Editing a nanobody against a Bacillaceae thioesterase

Target thioesterase: MHEFEVNVRFSETDAFGPINNTSYFIYLEEARMKFFEALDLTTDAQPWSFLLASTNCNFTAQGYFNQLLTIRTSLTKVGTKSCDISHEILCSQTGEIIAKGHAVLVCYNFATQKSEPIPEKMKEKLISEIVLH

Starting nanobody: QVQLVESGGGLAQAGGSLRLSCAASGRTFRLYIIAWFRQPPGKEREFVAAGGRYGFGTYYADSVKGRFTISRDNAKNTVYLQMNSLKPEDTAVYYCAASTNPLGVKAEQFSYWGQGTQVTVSS

The target site combines a helical face carrying Glu29, Glu30, Arg32, Met33 and Phe36, a strand from Trp48 to Leu52, and loops around Asp44 and Phe110. The nanobody meets it mainly through its three binding loops, CDR1 to CDR3. Numbering is sequential along each chain, rather than by an antibody scheme.

All structures and binding outcomes here are computed, not measured. Each design is compared with the baseline, the best design so far.

What happens on changing asparagine 101 to aspartate in CDR3?

Result: The predicted effect is negative, and the baseline stays. Asn101 packs against target Leu51 and hydrogen-bonds to the backbone of Leu52, whereas the variant has no reliable pose. Aspartate lacks the amide's hydrogen-bond donor and brings charge beside a hydrophobic residue, either of which could be costly.

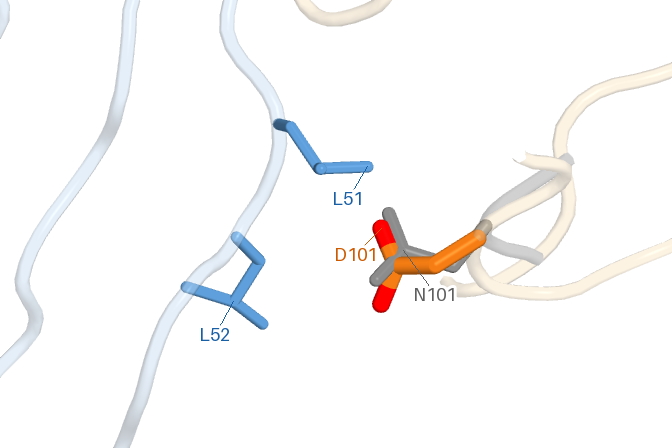
Asparagine 101 to aspartate near target Leu51 and Leu52, with the old side chain gray, the new one orange and target residues blue. Dashes in these pictures mark polar contacts in a single prediction; the text counts only contacts that most of the models share.

How does phenylalanine 56 to leucine in CDR2 fare?

Result: The edit is predicted to strengthen binding and enters the baseline. Leucine keeps the ring's packing against target Phe36, Leu41, Trp48 and Phe50, but loses Met122 and a backbone hydrogen bond to Ser49. The contacts alone do not explain the gain; a smaller hydrophobic side chain may simply fit more easily.

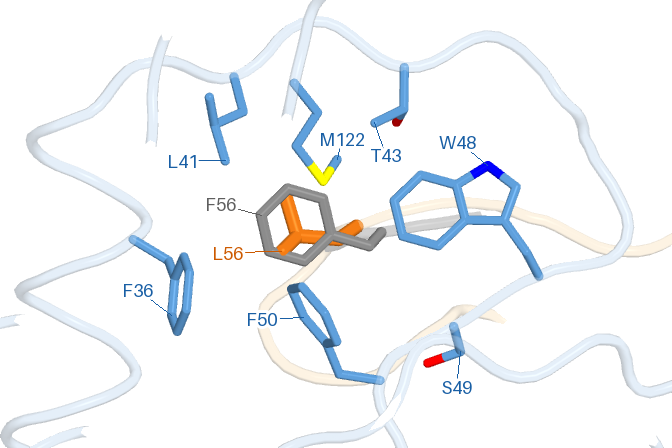
Phenylalanine 56 to leucine among target Phe36, Leu41, Trp48, Phe50 and Met122.

What follows from threonine 58 to serine in CDR2?

Result: The predicted effect is neutral, so the edit is not kept. Serine gives up packing on target Ala45 but preserves the backbone-to-backbone hydrogen bond with Gln46, suggesting that threonine's methyl group matters little.

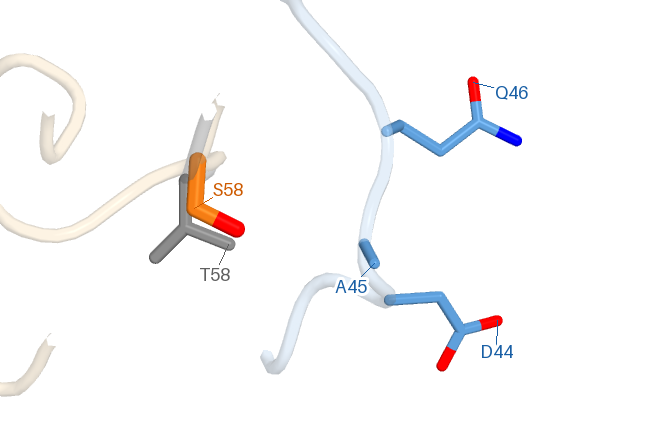
Threonine 58 to serine beside target Asp44, Ala45 and Gln46.

What about arginine 53 to lysine in CDR2, with proline 102 to glutamine in CDR3?

Result: This design is expected to be a much weaker binder and is dropped. Lysine retains the salt bridge to target Glu29 and reaches Met33, but loses arginine's packing and hydrogen bond with Phe50. Gln102 packs on target Phe110, which proline only grazes, while binder Asn101 loses its bond to target Leu52. Arginine's broader hydrogen-bonding reach or proline's rigidity may be missed; the pairing cannot tell us which.

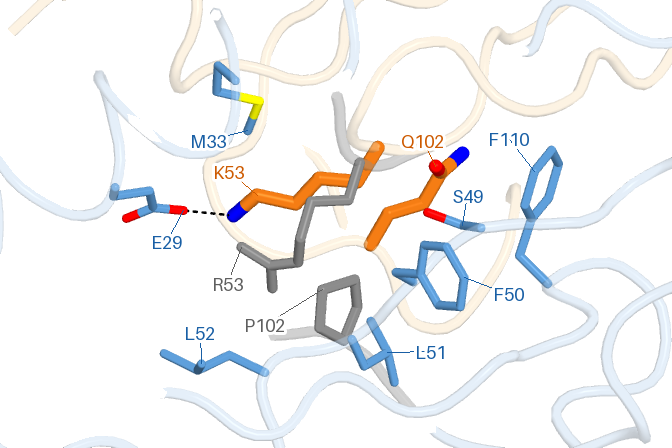
Arginine 53 to lysine and proline 102 to glutamine, with target Glu29, Met33, Phe50 and Phe110.

How do arginine 30 to methionine in CDR1 and glycine 104 to leucine in CDR3 compare with the baseline?

Result: The design scores about level, and neither edit is carried forward. Methionine keeps arginine's packing on target Glu30 and Met33 and adds Glu29. Leucine packs on target Gln113, which glycine hardly reaches. Positive charge at binder position 30 appears dispensable, and the added contacts bring no net benefit.

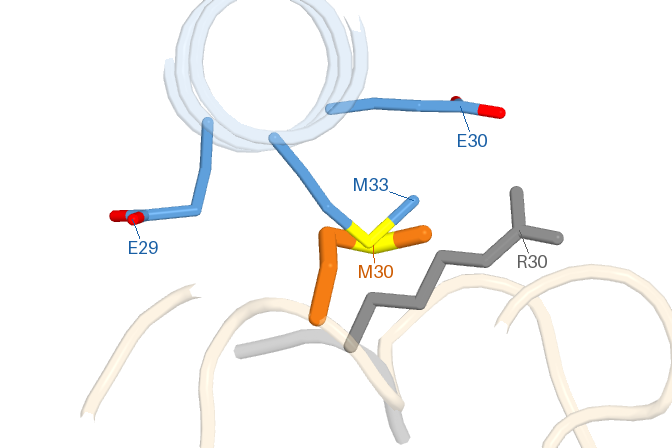
Arginine 30 to methionine beside target Glu29, Glu30 and Met33.

What is the effect of leucine 56 to tryptophan with tyrosine 59 to phenylalanine, both in CDR2?

Result: The pair is computed to be unfavorable and is set aside. Tryptophan gains contacts including target Cys107, Pro119 and Met122, but leaves Phe36 and Leu41. Phe59 packs on target Pro47 and Ala111 just as tyrosine does. The bulky indole may fit poorly, although the missing tyrosine hydroxyl could also matter.

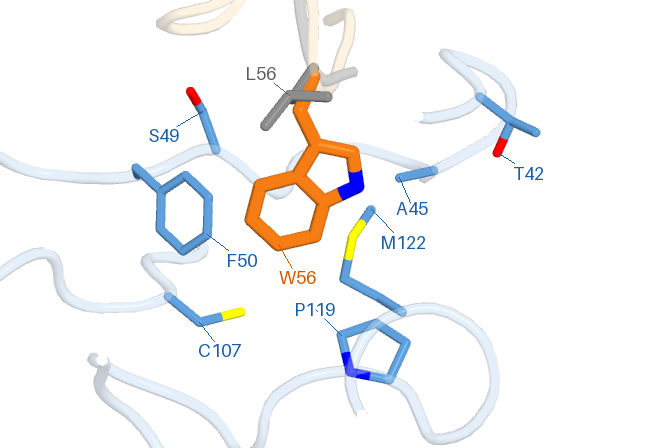
Leucine 56 to tryptophan near target Phe50, Cys107, Pro119 and Met122.

How does asparagine 101 to arginine in CDR3 turn out?

Result: The predicted effect is strongly negative, leaving the baseline unchanged. No dependable pose emerges to replace asparagine's contacts with target Leu51 and Leu52. A long, charged side chain may be hard to accommodate against this strand.

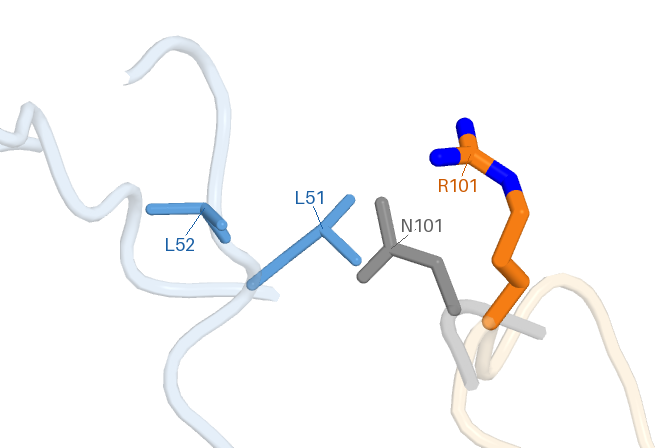
Asparagine 101 to arginine beside target Leu51 and Leu52.

What comes of arginine 27 to lysine in CDR1, with valine 105 to leucine in CDR3?

Result: The design scores far below the baseline and is discarded. Binder Arg27 forms salt bridges with target Glu12 and Glu30, despite nearby Arg9, and binder Val105 packs on target Phe110. The variant cannot be placed with confidence. Both edits preserve general chemistry, so shape may matter at one or both positions.

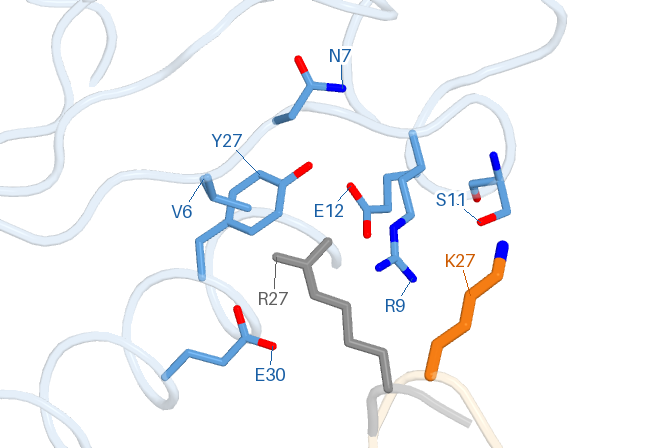
Arginine 27 to lysine, laid onto the earlier design's pose, near target Arg9, Glu12 and Glu30.

What does tyrosine 54 to leucine in CDR2 do?

Result: It is predicted to weaken binding sharply and is not kept. Tyrosine hydrogen-bonds to target Glu29 and Arg32 while packing against them and against Met33, Phe36 and Leu105. The leucine variant has no reliable pose. This mixed polar and hydrophobic patch probably needs the ring, its hydroxyl or both.

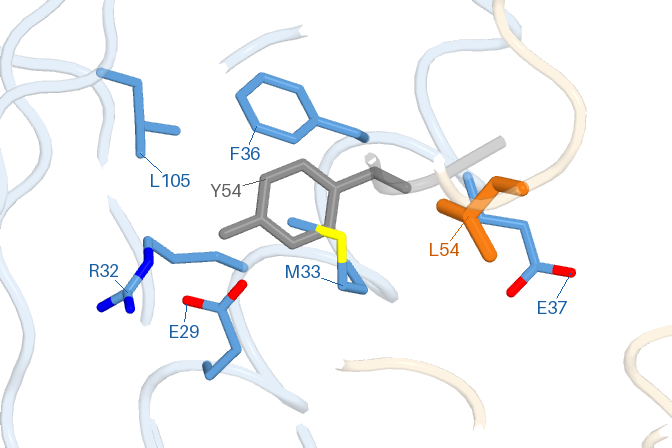
Tyrosine 54 to leucine among target Glu29, Arg32, Met33, Phe36 and Leu105.

Where does leucine 31 to methionine in CDR1 leave the design?

Result: Predicted binding is essentially unchanged, and leucine stays. Both side chains pack on target Ile26 and Glu29, so this spot seems to accept either hydrophobic shape.

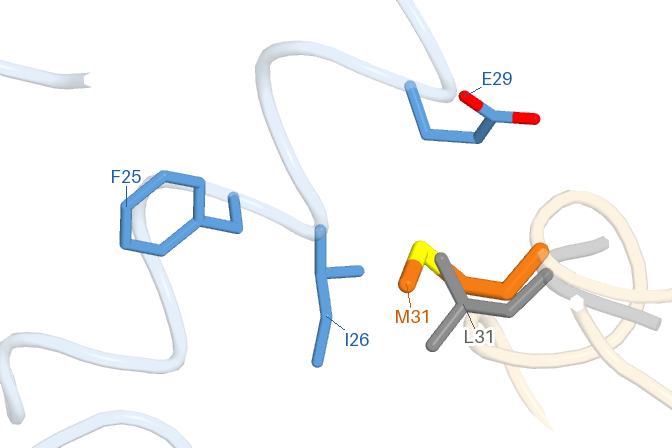
Leucine 31 to methionine near target Phe25, Ile26 and Glu29.

How does asparagine 101 to aspartate fare on the baseline carrying Leu56?

Result: The edit is again computed to be unfavorable and is left out. This time there is a pose, in which aspartate only brushes target Leu51 and Leu52. Asparagine's packing and hydrogen bond are gone, plausibly explaining the decline.

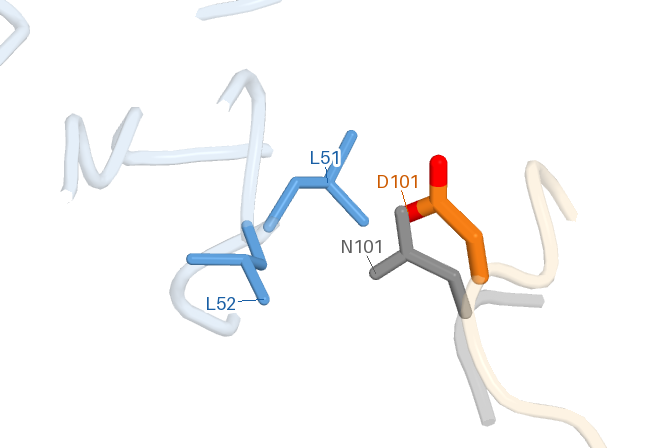
Asparagine 101 to aspartate next to target Leu51 and Leu52.

What happens when arginine 30 to proline in CDR1 accompanies asparagine 101 to aspartate?

Result: The predicted effect is positive, and both edits join the baseline. Proline keeps the packing on target Glu30 and Met33 and adds Glu29, while Asp101 still makes little contact. Binder Phe29 now packs on target Met33, and binder Ile33 on target Phe110. Methionine at position 30 makes the same contacts in a design with no gain, so proline's rigidity may matter. Aspartate alone is unfavorable, but proline is never tested without it, so the gain may depend on the combination.

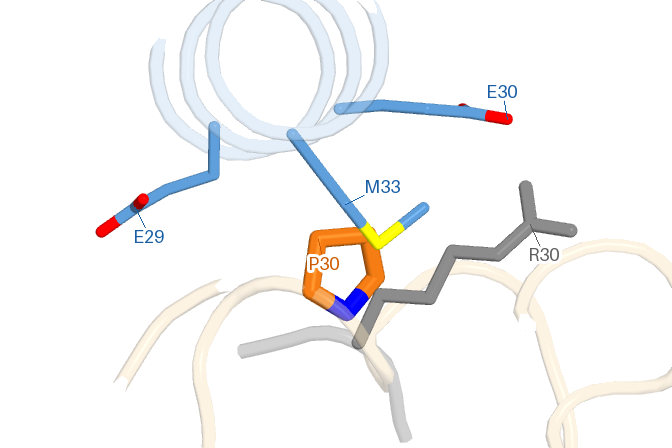
Arginine 30 to proline beside target Glu29, Glu30 and Met33.

What about glycine 57 to serine with threonine 58 to serine in CDR2?

Result: This design is expected to be a stronger binder and becomes the baseline. Where glycine makes only glancing contact, Ser57 packs on target Asp44 and Trp48 and hydrogen-bonds to the Trp48 backbone. Ser58 keeps the backbone bond to target Gln46 and adds one to Asp44. Binder Gly55 and Leu56 gain backbone bonds to target Thr43 and Asp44, respectively, although Leu56 loses its packing on Leu41. The denser network plausibly explains the gain, but Ser57 is not tested alone, and Ser58 alone is neutral on an earlier baseline.

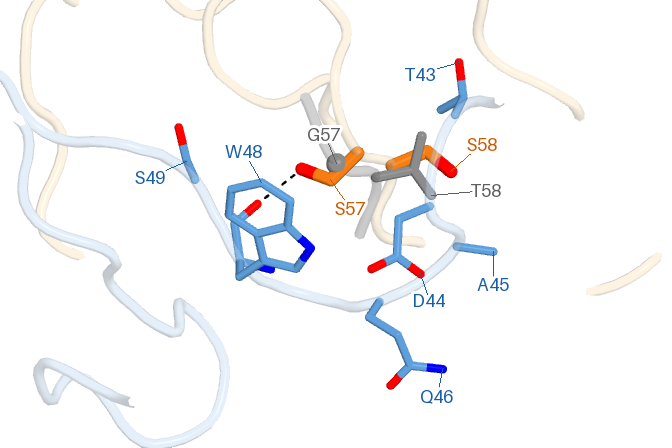
Glycine 57 to serine and threonine 58 to serine near target Asp44, Gln46 and Trp48.

How does leucine 56 to histidine in CDR2 compare?

Result: It scores far below the baseline, which keeps leucine. Leu56 here packs on target Phe36, Trp48, Phe50 and Met122, whereas the histidine variant yields no trustworthy pose. A polar ring is probably a poor match for this hydrophobic cluster.

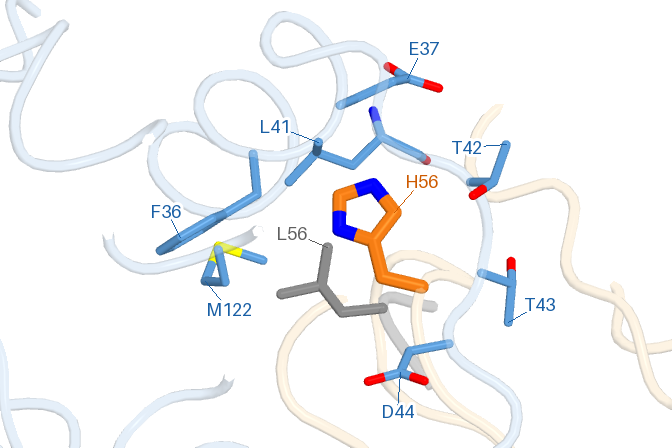
Leucine 56 to histidine, laid onto the earlier design's pose, near target Phe36, Leu41 and Met122.

What follows from phenylalanine 29 to alanine with isoleucine 33 to aspartate in CDR1?

Result: The pair is predicted to weaken binding greatly and is dropped. Binder Phe29 packs on target Met33 and binder Ile33 lies at the edge of target Ser49; neither replacement holds a consistent contact. Binder Pro30 also loses its packing on target Glu29. So little direct contact is lost that the original hydrophobic residues may also support the loop's shape, though their roles cannot be separated.

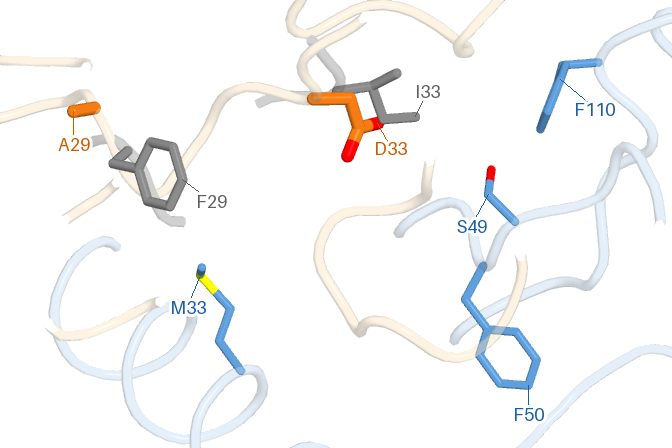
Phenylalanine 29 to alanine and isoleucine 33 to aspartate, with target Met33, Ser49, Phe50 and Phe110.

The best design overall carries Pro30, Leu56, Ser57, Ser58 and Asp101. It has a confidently modelled interface and is expected to be a much stronger binder than the starting nanobody.

Final nanobody: QVQLVESGGGLAQAGGSLRLSCAASGRTFPLYIIAWFRQPPGKEREFVAAGGRYGLSSYYADSVKGRFTISRDNAKNTVYLQMNSLKPEDTAVYYCAASTDPLGVKAEQFSYWGQGTQVTVSS

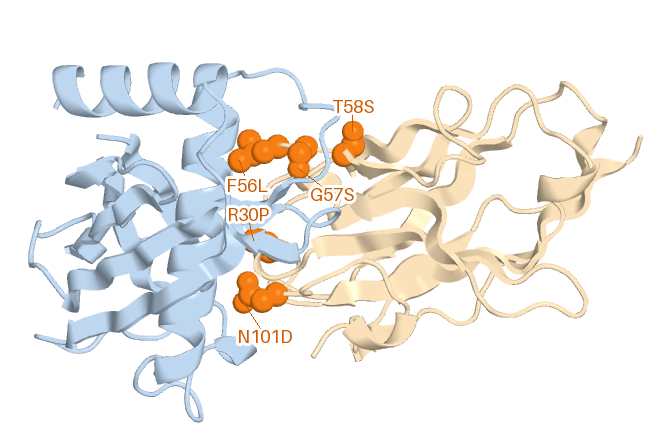
The final complex, with the target pale blue, the binder pale orange and side chains that differ from the start as orange spheres.

For this target, the predictions favor an interface centered on CDR2: tyrosine at binder position 54 against target Glu29 and Arg32, a medium-sized hydrophobic residue at 56 against target Phe36, Trp48 and Phe50, and serines at 57 and 58 along the target's Asp44 to Trp48 stretch. In CDR1 they favor proline at 30, tested only with Asp101, and accept leucine or methionine at 31.

On evidence from paired edits, the predictions also favor keeping the binder's salt-bridging Arg27 and Arg53, along with Phe29, Ile33, Pro102 and Val105. They argue against leucine at 54, histidine and possibly tryptophan at 56, and arginine or an unaccompanied aspartate at 101.